# Antibody Fv variants against a Ruminococcus DUF1934 domain-containing protein

Target, a DUF1934 domain-containing protein from Ruminococcus (residues carry no prefix): MESVLITMKTRQITPDGDEETELMTTGTCEMRDDTLQLSYEDTDATGFAGSTTTIQVANESLVTILRTGTANSNLTLETGRKHFCLYQTPYGAMTIGVQAKRLLCELEESSGSVEMEYIIDMNANFLSENTITIHWKRQEPQENTKGTK

Starting Fv (residues prefixed H: or L:, numbered sequentially along each chain): VH: EVQLVESGGGLVQPGGSLRLSCAASGFYLSRHFMNWVRQAPGKGLEWVGEIVDIYMDGTTHYAESVKGRFTISRDDSKNSLYLQMNSLKTEDTAVYYCARDNLKYNILWGPRLGIGPWGQGTTVTVSS VL: DIVMTQTPLSLSVTPGQPASISCKSSQSVIFQDQINFLNWVLQKPGQSPQRLIYEASNRASGVPDRFSGSGSGTDFTLKISRVEAEDVGVYYCMQVLTGHTFGQGTKLEIK

The predicted pose of the binder on its target:
Amino acid sequence: MESVLITMKTRQITPDGDEETELMTTGTCEMRDDTLQLSYEDTDATGFAGSTTTIQVANESLVTILRTGTANSNLTLETGRKHFCLYQTPYGAMTIGVQAKRLLCELEESSGSVEMEYIIDMNANFLSENTITIHWKRQEPQENTKGTK
Amino acid sequence: EVQLVESGGGLVQPGGSLRLSCAASGFYLSRHFMNWVRQAPGKGLEWVGEIVDIYMDGTTHYAESVKGRFTISRDDSKNSLYLQMNSLKTEDTAVYYCARDNLKYNILWGPRLGIGPWGQGTTVTVSS
Amino acid sequence: DIVMTQTPLSLSVTPGQPASISCKSSQSVIFQDQINFLNWVLQKPGQSPQRLIYEASNRASGVPDRFSGSGSGTDFTLKISRVEAEDVGVYYCMQVLTGHTFGQGTKLEIK
């Protein structure tokens, strides 16, 4: 289990155009039973403060995003297969369908990356085409303050 | 470029009717929650009502002060939002804005919601 | 109905000095104990309203970092660390959890 600096970039393509977001956080990276696991604490910036998010890359056709704590979810991205989950909103629960188009993982000695391309629909209506790129690199131990903004 | 342009304001007598339009460009209006907000002269902002997106079947909700008198609709072929105002009262005198909600869904983070962009407004005057 | 109460309703500030605006809601505006559906909106003189802060603490695109939002549940604060002449206008808090409800507004003026 290694301490890492994680950079997450998302791109969401809709009929209305593109939107990109970026977030940096610290977390851990490890290999467990030939499965890559990235874990980080959610914050107010992610909207799930009090939760831990774990991204599990089983292979280049199956990725799981698990969230536990104040928010709980288990989302599977699989190439060639659509998976479903419930998404809670202030206006009610909606059914999300998620289908991966392409999943890539690249590992280097002190860093690595995961790229996920997928389609989301909501209540059987197309919502967006998405790309998430997650890059991590080994972080040296530091005396620092958490939560400083 | 995202733009909202309101029109249809004017002078009308109490008890009369008026229809406001909001033309949207740069996005598909039906994929967003849309709002009407008004501002009486010298007063603060007051929400009038909303129409939700196609994922929630276009349901409408209204402030109590206008319920039963005002109707929000949209025409997807014209990418336009409407406010039909009936049984108008002098207290309905205001600048009327349309505004888009920015409700976003992302599998890594929670929903983001903020109101805007806004149109320039159209003035409704209800007087004898 | 969720009632939003702002204090103060008027604020006169010397340029370069800080400003602070309070907003209290009659009911919690947290969705699922996670997300505060609380926005701040600025209306400059003669202009349409514009988004300033969303989810209580996140600055909208193009908003200077001298603006910050904080708070949770029912008690929220907007702070301007150093007021500039361009900051004059009326500031509204607004809940977006159930319908939309604005506070009364706080008029910011330069001394």
């Amino acid at each position: 289990m290694e301490s890492v600096l994680i950079t997450m970039k998302t791109r969401q393509i809709t009929p209305d155009g593109d939107e990109e977001t970026e977030l940096m956080t610290t977390g851990t990276c490890e290999m467990r039973d030939d499965t890559l696991q990235l874990s980080y604490e959610d914050t107010d910036a992610t909207g799930f403060a009090g939760s831990t998010t774990t991204i599990q890359v089983a292979n280049e056709s199956l990725v799981t995003i698990l969230r536990t704590g104040t928010a709980n979810s288990n989302l599977t991205l699989e190439t060639g297969r659509k998976h479903f989950c419930l998404y809670q909103t202030p206006y009610g629960a909606m059914t999300i369908g998620v289908q991966a188009k392409r999943l890539l993982c690249e590992l280097e000695e002190s860093s690595g990356s995961v790229e996920m391309e997928y389609i989301i629909d909501m209540n059987a209506n197309f919502l967006s085409e998405n790309t998430i790129t997650i890059h991590w690199k080994r972080q040296e131990p530091q005396e620092n303050t958490k939560g400083t903004k | 470029e995202v733009q909202l342009v309101e029109s249809g304001g004017g002078l009308v007598q109490p008890g009369g009717s008026l229809r406001l339009s909001c033309a949207a460009s740069g996005f598909y209006l039906s994929r967003h929650f849309m709002n009407w907000v008004r501002q009486a002269p010298g007063k603060g902002l007051e929400w009038v009502g909303e129409i939700v997106d196609i994922y929630m079947d276009g349901t409408t909700h209204y402030a109590e002060s206008v319920k039963g008198r005002f109707t929000i609709s949209r025409d997807d072929s014209k990418n336009s939002l409407y406010l039909q105002m009936n049984s108008l009262k002098t207290e309905d005198t205001a600048v009327y804005y349309c505004a888009r909600d920015n409700l976003k869904y992302n599998i890594l983070w929670g929903p983001r919601l903020g109101i805007g962009p806004w149109g320039q407004g159209t003035t409704v005057t209800v007087s004898s | 109905d969720i009632v939003m109460t702002q204090t103060p309703l008027s604020l006169s500030v010397t340029p370069g000095q800080p400003a602070s605006i309070s907003c209290k809601s009659s009911q919690s505006v947290i969705f699922q104990d996670q997300i505060n559906f609380l926005n701040w909106v600025l209306q400059k003189p003669g202009q349409s309203p514009q988004r300033l802060i969303y989810e209580a603490s996140n600055r909208a695109s193009g908003v200077p970092d001298r603006f910050s939002g904080s708070g949770s549940g029912t008690d929220f604060t907007l702070k301007i660390s150093r007021v500039e002449a361009e900051d004059v206008g009326v500031y509204y808090c607004m809940q977006v959890l159930t319908g939309h409800t604005f506070g009364q507004g706080t008029k910011l003026e330069i001394k």

All structures and outcomes described here are model predictions, not experimental results.

## Trial 1: CDR-H2

For the H:Ile54→Asn, H:Tyr55→His variant, predicted affinity falls relative to the starting design, which remains the reference. In the reference, H:Ile54 only grazes Asn125, whereas H:Tyr55 lies against Met94, Asn125 and Leu127 and hydrogen-bonds to Asn123 and Phe126. The variant cannot be placed reliably, so lost hydrophobic packing is only a possible cause.

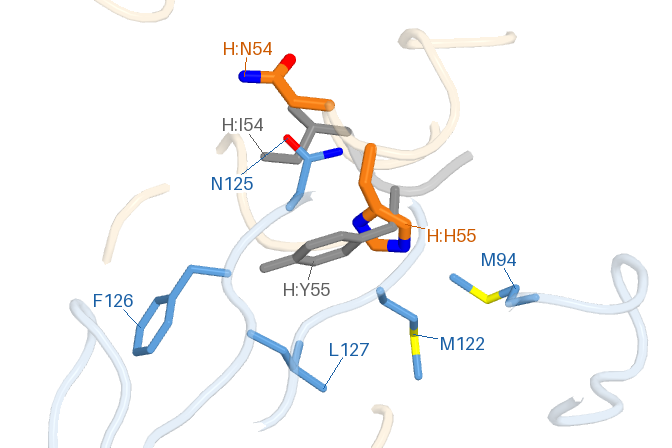
H:Tyr55→His and H:Ile54→Asn overlaid on the reference pose, with old side chains in gray, new ones in orange and target Met94, Asn125, Phe126 and Leu127 in blue. Each close-up shows one of several predicted models, with close polar atoms joined by dashes; the text follows the consensus of the predictions, so the two can differ.

## Trial 2: CDR-H3 and CDR-L1

The H:Trp109→Phe, L:Gln34→Ser variant, set against the reference, is predicted to be a much stronger binder. The smaller ring keeps Leu23 and Thr46, exchanges Thr10 for Thr21, and its backbone gains a hydrogen bond to Tyr87. Where glutamine touched Phe48 and bonded to the Thr70 backbone, L:Ser34 nestles against Gly47, Phe48 and Ala49 and bonds to their backbone. A short hydroxyl side chain plausibly suits this loop, though neither mutation is tested alone. Both enter the reference.

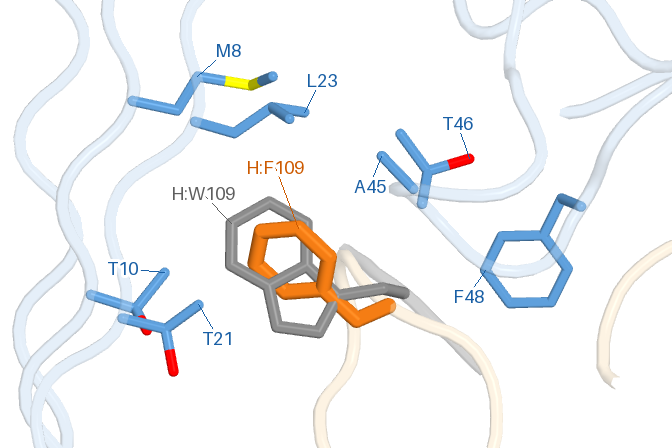
H:Trp109→Phe with target Thr10, Thr21, Leu23 and Thr46.

## Trial 3: CDR-H3

The prediction for H:Asn106→Met with H:Gly110→His is much poorer binding. Methionine keeps the backbone bond to Tyr87 but loses asparagine's hydrogen bond to Thr10. Histidine meets Phe48 but gives up glycine's backbone pairing with Thr46, and neighboring H:Pro111 leaves Thr89 and Pro90. The added bulk may distort this part of the loop. Neither mutation is kept.

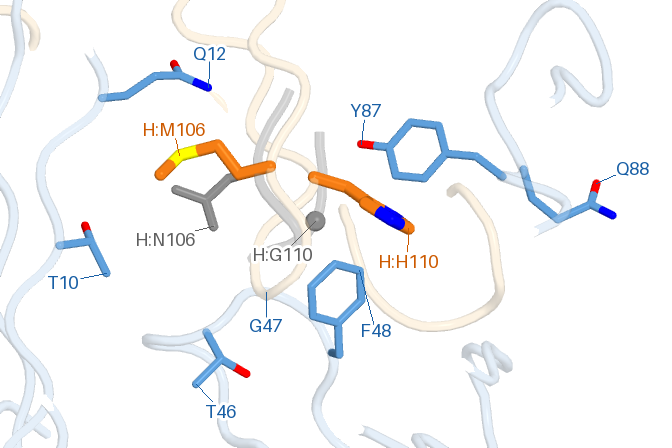
H:Gly110→His and H:Asn106→Met with target Thr10, Thr46, Phe48 and Tyr87.

## Trial 4: CDR-H1 and CDR-L1

With H:Arg31→Leu and L:Phe31→Leu, the modelled complex weakens greatly. H:Arg31 rests on Pro15, forms a salt bridge with Asp16 and bonds to the Leu127 backbone. Leucine, lacking both charge and side-chain donors, holds no steady contact there. L:Leu31 retains Thr89 and Pro90 but loses the ring's contact with Gln88. Either loss could contribute, and the reference stands.

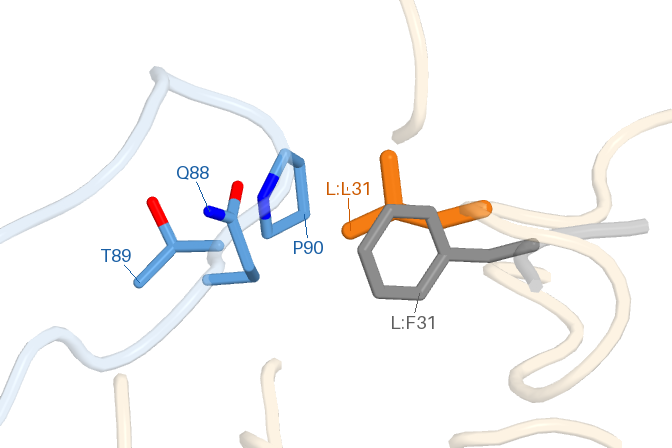
L:Phe31→Leu with target Gln88, Thr89 and Pro90.

## Trial 5: CDR-H3 and CDR-L1

Against the target, the H:Gly110→Asp, L:Phe31→Tyr form is predicted to perform far worse than the reference and is dropped. Glycine paired with the Thr46 backbone, and phenylalanine covered Gln88 to Pro90. Burying a new carboxylate or hydroxyl could be costly, but the variant's placement is too uncertain to show a cause.

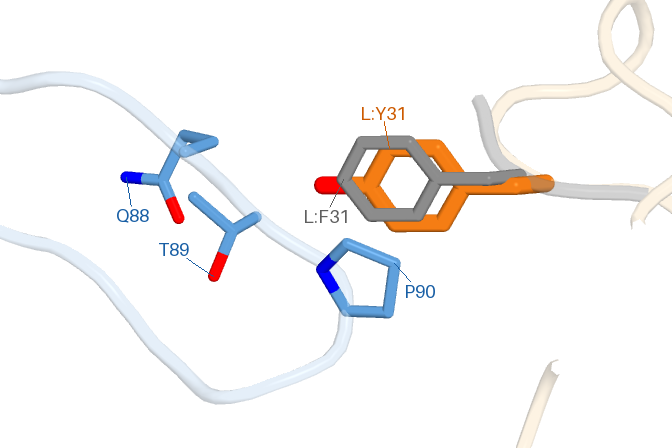
L:Phe31→Tyr overlaid on the reference pose, with target Gln88, Thr89 and Pro90.

## Trial 6: CDR-H1 and CDR-L1

For the H:Arg31→Lys, L:Phe31→Met variant, predicted affinity falls sharply, leaving the reference unchanged. No dependable structure emerges, so any explanation rests on chemistry. Lysine preserves the charge facing Asp16 but lacks arginine's branched array of donors, and methionine offers Pro90 no flat aromatic face.

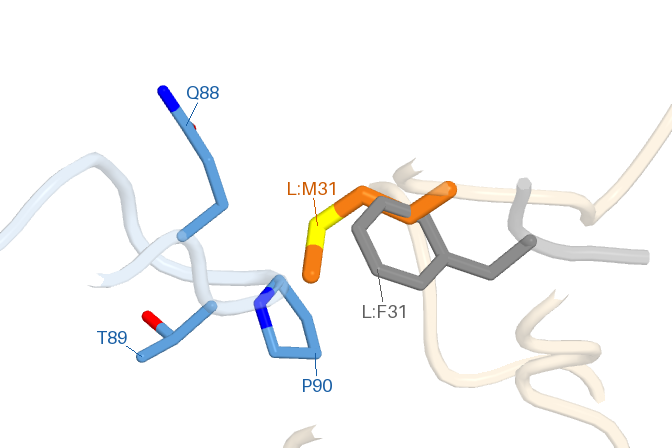
L:Phe31→Met with target Gln88, Thr89 and Pro90.

## Trial 7: CDR-H1 and CDR-L1

The H:Tyr28→Arg, L:Ser34→Lys variant is computed to be a much weaker binder than the reference. H:Arg28 keeps the backbone bond to Asp16 but loses tyrosine's packing against Pro15. L:Lys34 touches Ala49 and Thr70 without serine's hydrogen bonds to the Gly47–Ala49 backbone, suggesting that it is too long for this site. Both are discarded.

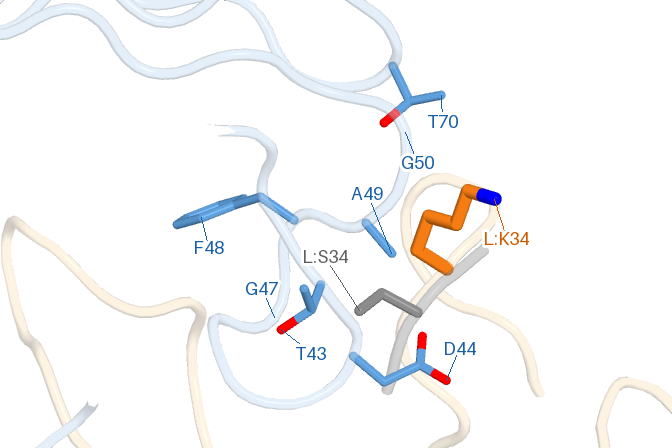
L:Ser34→Lys with target Gly47, Phe48, Ala49 and Thr70.

## Trial 8: CDR-H1 and CDR-H3

The predicted result of H:Tyr28→Val with H:Pro111→His is far poorer binding, so the reference is retained. Tyrosine contacted Pro15, while proline sat against Tyr87, Thr89 and Pro90. Proline's compact, rigid ring may help shape CDR-H3, but the variant yields no trustworthy contacts with which to check this.

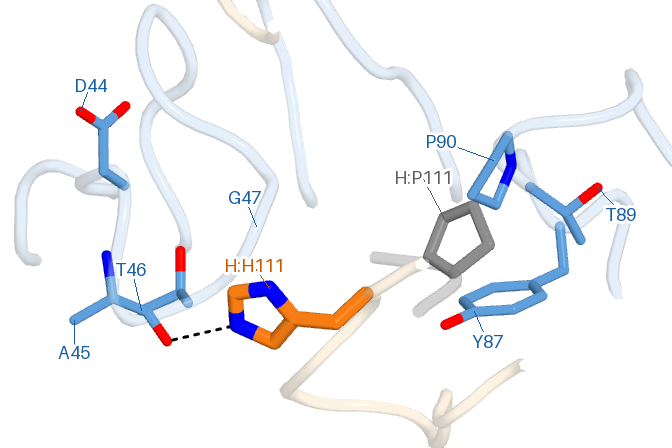
H:Pro111→His with target Thr46, Tyr87, Thr89 and Pro90.

## Trial 9: CDR-H1 and CDR-H2

With H:Tyr28→Thr and H:Val52→Leu, the modelled complex strengthens. Threonine gives up Pro15 but adds a hydrogen bond to Asp16 alongside the existing backbone bond. Valine had no stable target contact, whereas the longer leucine reaches Tyr91, and nearby H:Ile54 settles against Asn125. The gain may come from the polar contact, the added packing or both. This variant becomes the reference.

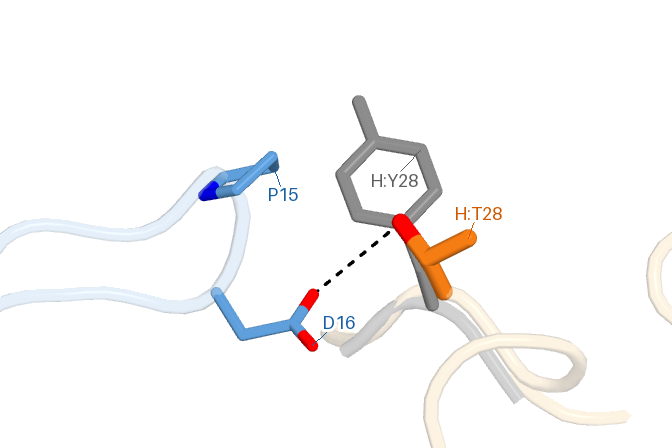
H:Tyr28→Thr with target Pro15 and Asp16.

## Trial 10: CDR-H1 and CDR-L1

The H:Arg31→Asn, L:Ile35→Arg form is expected to perform far worse against the target than the reference. Short, neutral asparagine only brushes Pro15 and Asp16, losing the salt bridge and the bonds to the Phe126 and Leu127 backbone. L:Arg35 keeps isoleucine's contact with Gly47 and adds a hydrogen bond to its backbone. The contacts point toward the heavy-chain mutation without isolating it, and neither is kept.

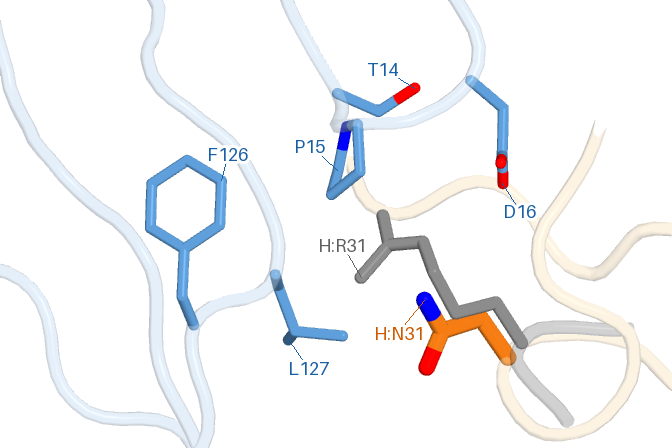
H:Arg31→Asn with target Pro15, Asp16, Phe126 and Leu127.

## Trial 11: CDR-H3 and CDR-L1

For the H:Gly110→Tyr, L:Ser34→Glu variant, computed affinity drops steeply. Tyrosine preserves the backbone pairing with Thr46 and adds contacts with Gly47 and Phe48, so a side chain here need not break that bond. Glutamate merely skims the Gly47–Ala49 loop, perhaps because it is longer than serine and cannot donate the same hydrogen bonds. The salt bridge from H:Arg31 to Asp16 also disappears. The reference stands.

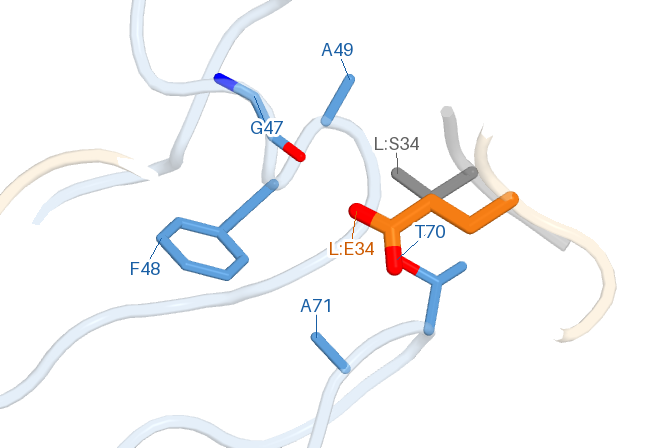
L:Ser34→Glu with target Gly47, Phe48, Ala49 and Thr70, the reference overlaid on the variant pose.

## Trial 12: CDR-H1 and CDR-H3

The H:Arg31→Ser, H:Arg112→Lys variant, set against the reference, is a weaker predicted binder and is not retained. Serine bonds to Asn125 in place of arginine's contacts, and H:Phe27, H:Thr28 and H:His32 each lose an interaction with Asp16. H:Lys112 turns a marginal contact with Thr21 into a hydrogen bond, apparently too little to offset the loosening of CDR-H1.

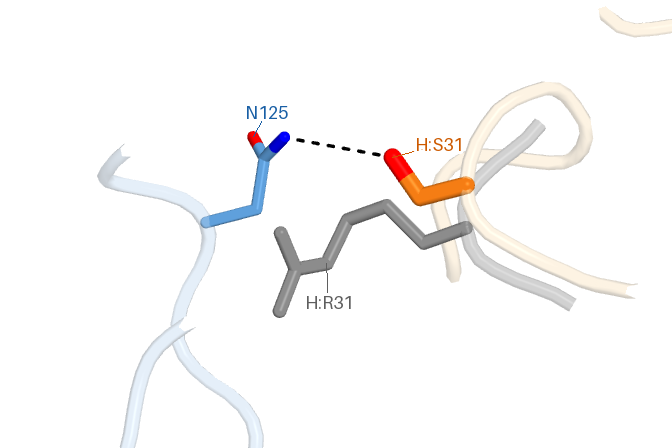
H:Arg31→Ser with target Asn125, the reference overlaid on the variant pose.

## Trial 13: CDR-H3 and CDR-L1

The prediction for H:Arg112→Lys with L:Phe37→Asn is poorer binding. H:112 stays peripheral, grazing Ala45 instead of Thr21. L:Phe37 lay against Pro90, which asparagine scarcely reaches. Aromatic rings stack well on proline, so this is the likelier cause, although lysine may contribute. The reference is unchanged.

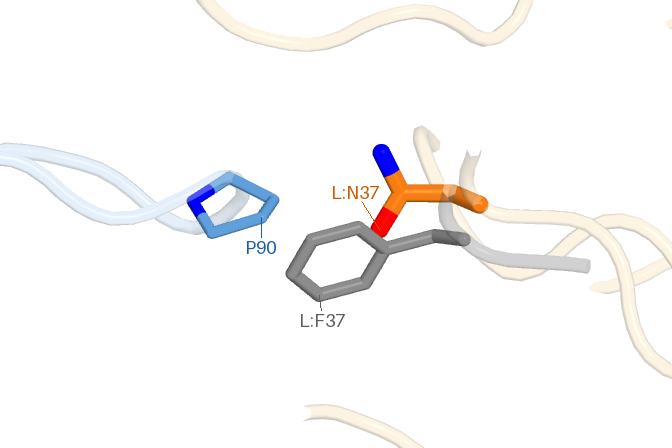
L:Phe37→Asn with target Pro90.

## Trial 14: CDR-H1 and CDR-H3

With H:Arg31→Thr and H:Arg112→His, the modelled complex weakens. Neither new residue holds a steady target contact. H:Arg112 had only a glancing contact with Thr21 to lose, whereas H:Arg31 linked Asp16 to the Phe126–Leu127 backbone, which probably matters more. Both mutations are dropped.

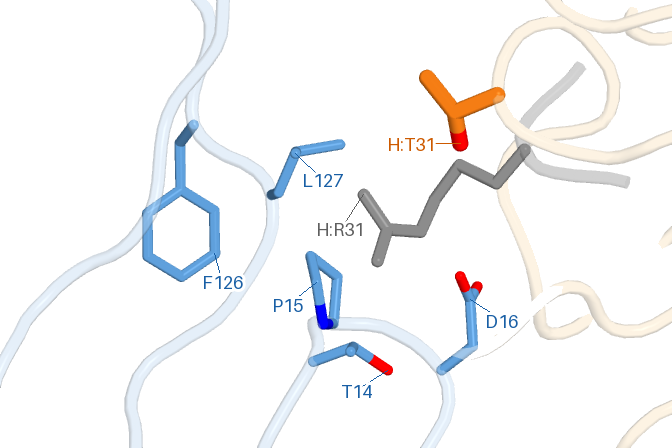
H:Arg31→Thr with target Pro15, Asp16, Phe126 and Leu127.

## Trial 15: CDR-L3

Against the target, the L:Leu97→Ile, L:His100→Met form is predicted to perform better than the reference, and replaces it. Isoleucine contacts Pro90 as leucine did, and methionine loses histidine's faint contact with Tyr91, so the local contacts do not explain the gain. The effect may be indirect: H:Glu50 now bonds to Tyr91, H:Ile107 reaches Ile120 and L:Ser34 meets Asp44, although some light-chain packing at Gly47 and Ala49 is lost.

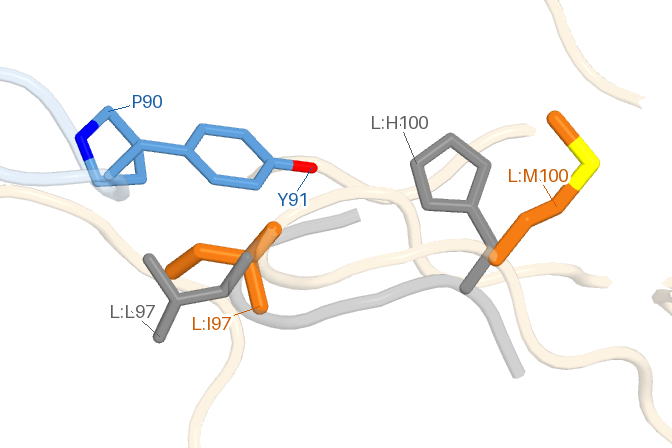
L:Leu97→Ile and L:His100→Met with target Pro90 and Tyr91.

## Trial 16: CDR-H3

For the H:Asn106→Ser, H:Phe109→Met variant, predicted affinity stays about level. Both positions keep their backbone bonds to Tyr87. Methionine still touches Thr46 but lacks the ring's contacts with Thr10, Thr21 and Leu23, suggesting that backbone placement matters more here than broad aromatic packing. The reference is retained.

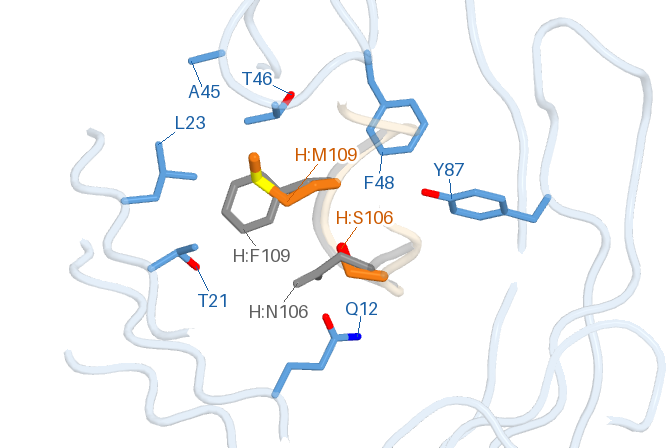
H:Phe109→Met and H:Asn106→Ser with target Thr21, Leu23, Thr46 and Tyr87.

## Trial 17: CDR-H1 and CDR-L3

The H:Arg31→Asn, L:Ile97→Leu variant is computed to be a weaker binder than the reference and is set aside. Asparagine again forfeits the Asp16 salt bridge and the bonds to Phe126 and Leu127, and H:Gly110 loses a backbone bond to Tyr87. The restored leucine still contacts Pro90, so removing the arginine is the more plausible cause.

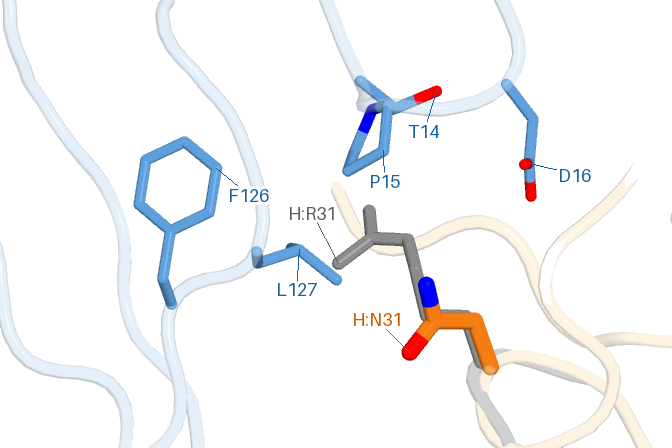
H:Arg31→Asn with target Thr14, Pro15, Asp16, Phe126 and Leu127.

## Final design and target preferences

The best design is that of trial 15, predicted to bind far better than the start. It carries H:Tyr28→Thr, H:Val52→Leu, H:Trp109→Phe, L:Gln34→Ser, L:Leu97→Ile and L:His100→Met.

Final sequence: VH: EVQLVESGGGLVQPGGSLRLSCAASGFTLSRHFMNWVRQAPGKGLEWVGEILDIYMDGTTHYAESVKGRFTISRDDSKNSLYLQMNSLKTEDTAVYYCARDNLKYNILFGPRLGIGPWGQGTTVTVSS VL: DIVMTQTPLSLSVTPGQPASISCKSSQSVIFQDSINFLNWVLQKPGQSPQRLIYEASNRASGVPDRFSGSGSGTDFTLKISRVEAEDVGVYYCMQVITGMTFGQGTKLEIK

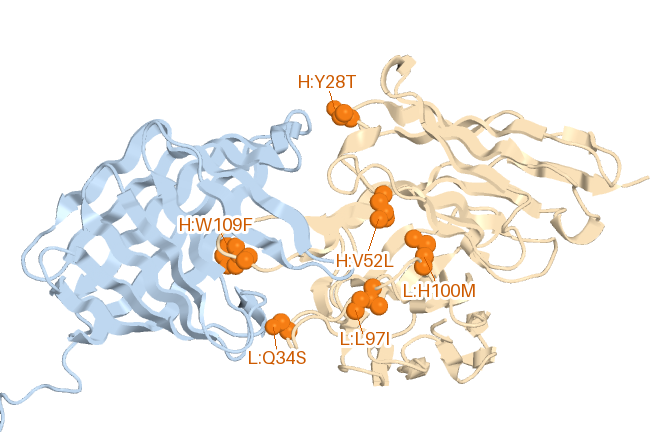
The final complex, with the target in pale blue, the binder in pale orange and side chains that differ from the start as orange spheres.

Because mutations come in pairs, preferences at single positions are inferences. The predictions favor a CDR-H3 that combines hydrophobic packing with backbone bonds to Thr46 and Tyr87. H:Tyr105 lies against Tyr87, Met94, Met122 and Leu127, H:Ile107 sits among nonpolar strand residues such as Leu75 and Ile132, and H:Lys104 pairs with Glu19. Glycine at H:110 and proline at H:111 are preferred to the replacements tried, while H:109 accepts phenylalanine or, alongside H:Ser106, methionine.

Around this loop, the predictions favor arginine at H:31 to bridge Asp16 and the Phe126–Leu127 backbone, threonine at H:28, and serine at L:34 to bond with Gly47–Ala49. Pro90 and Tyr91 call for nonpolar partners: phenylalanine at L:31 and L:37, leucine at H:52, and isoleucine at L:97 together with methionine at L:100. H:Tyr55 covers the Asn125–Leu127 stretch. The predictions disfavor replacing H:Arg31, even with lysine, placing long or charged residues at L:34, adding a side chain at H:110, and removing the aromatic rings beside Pro90.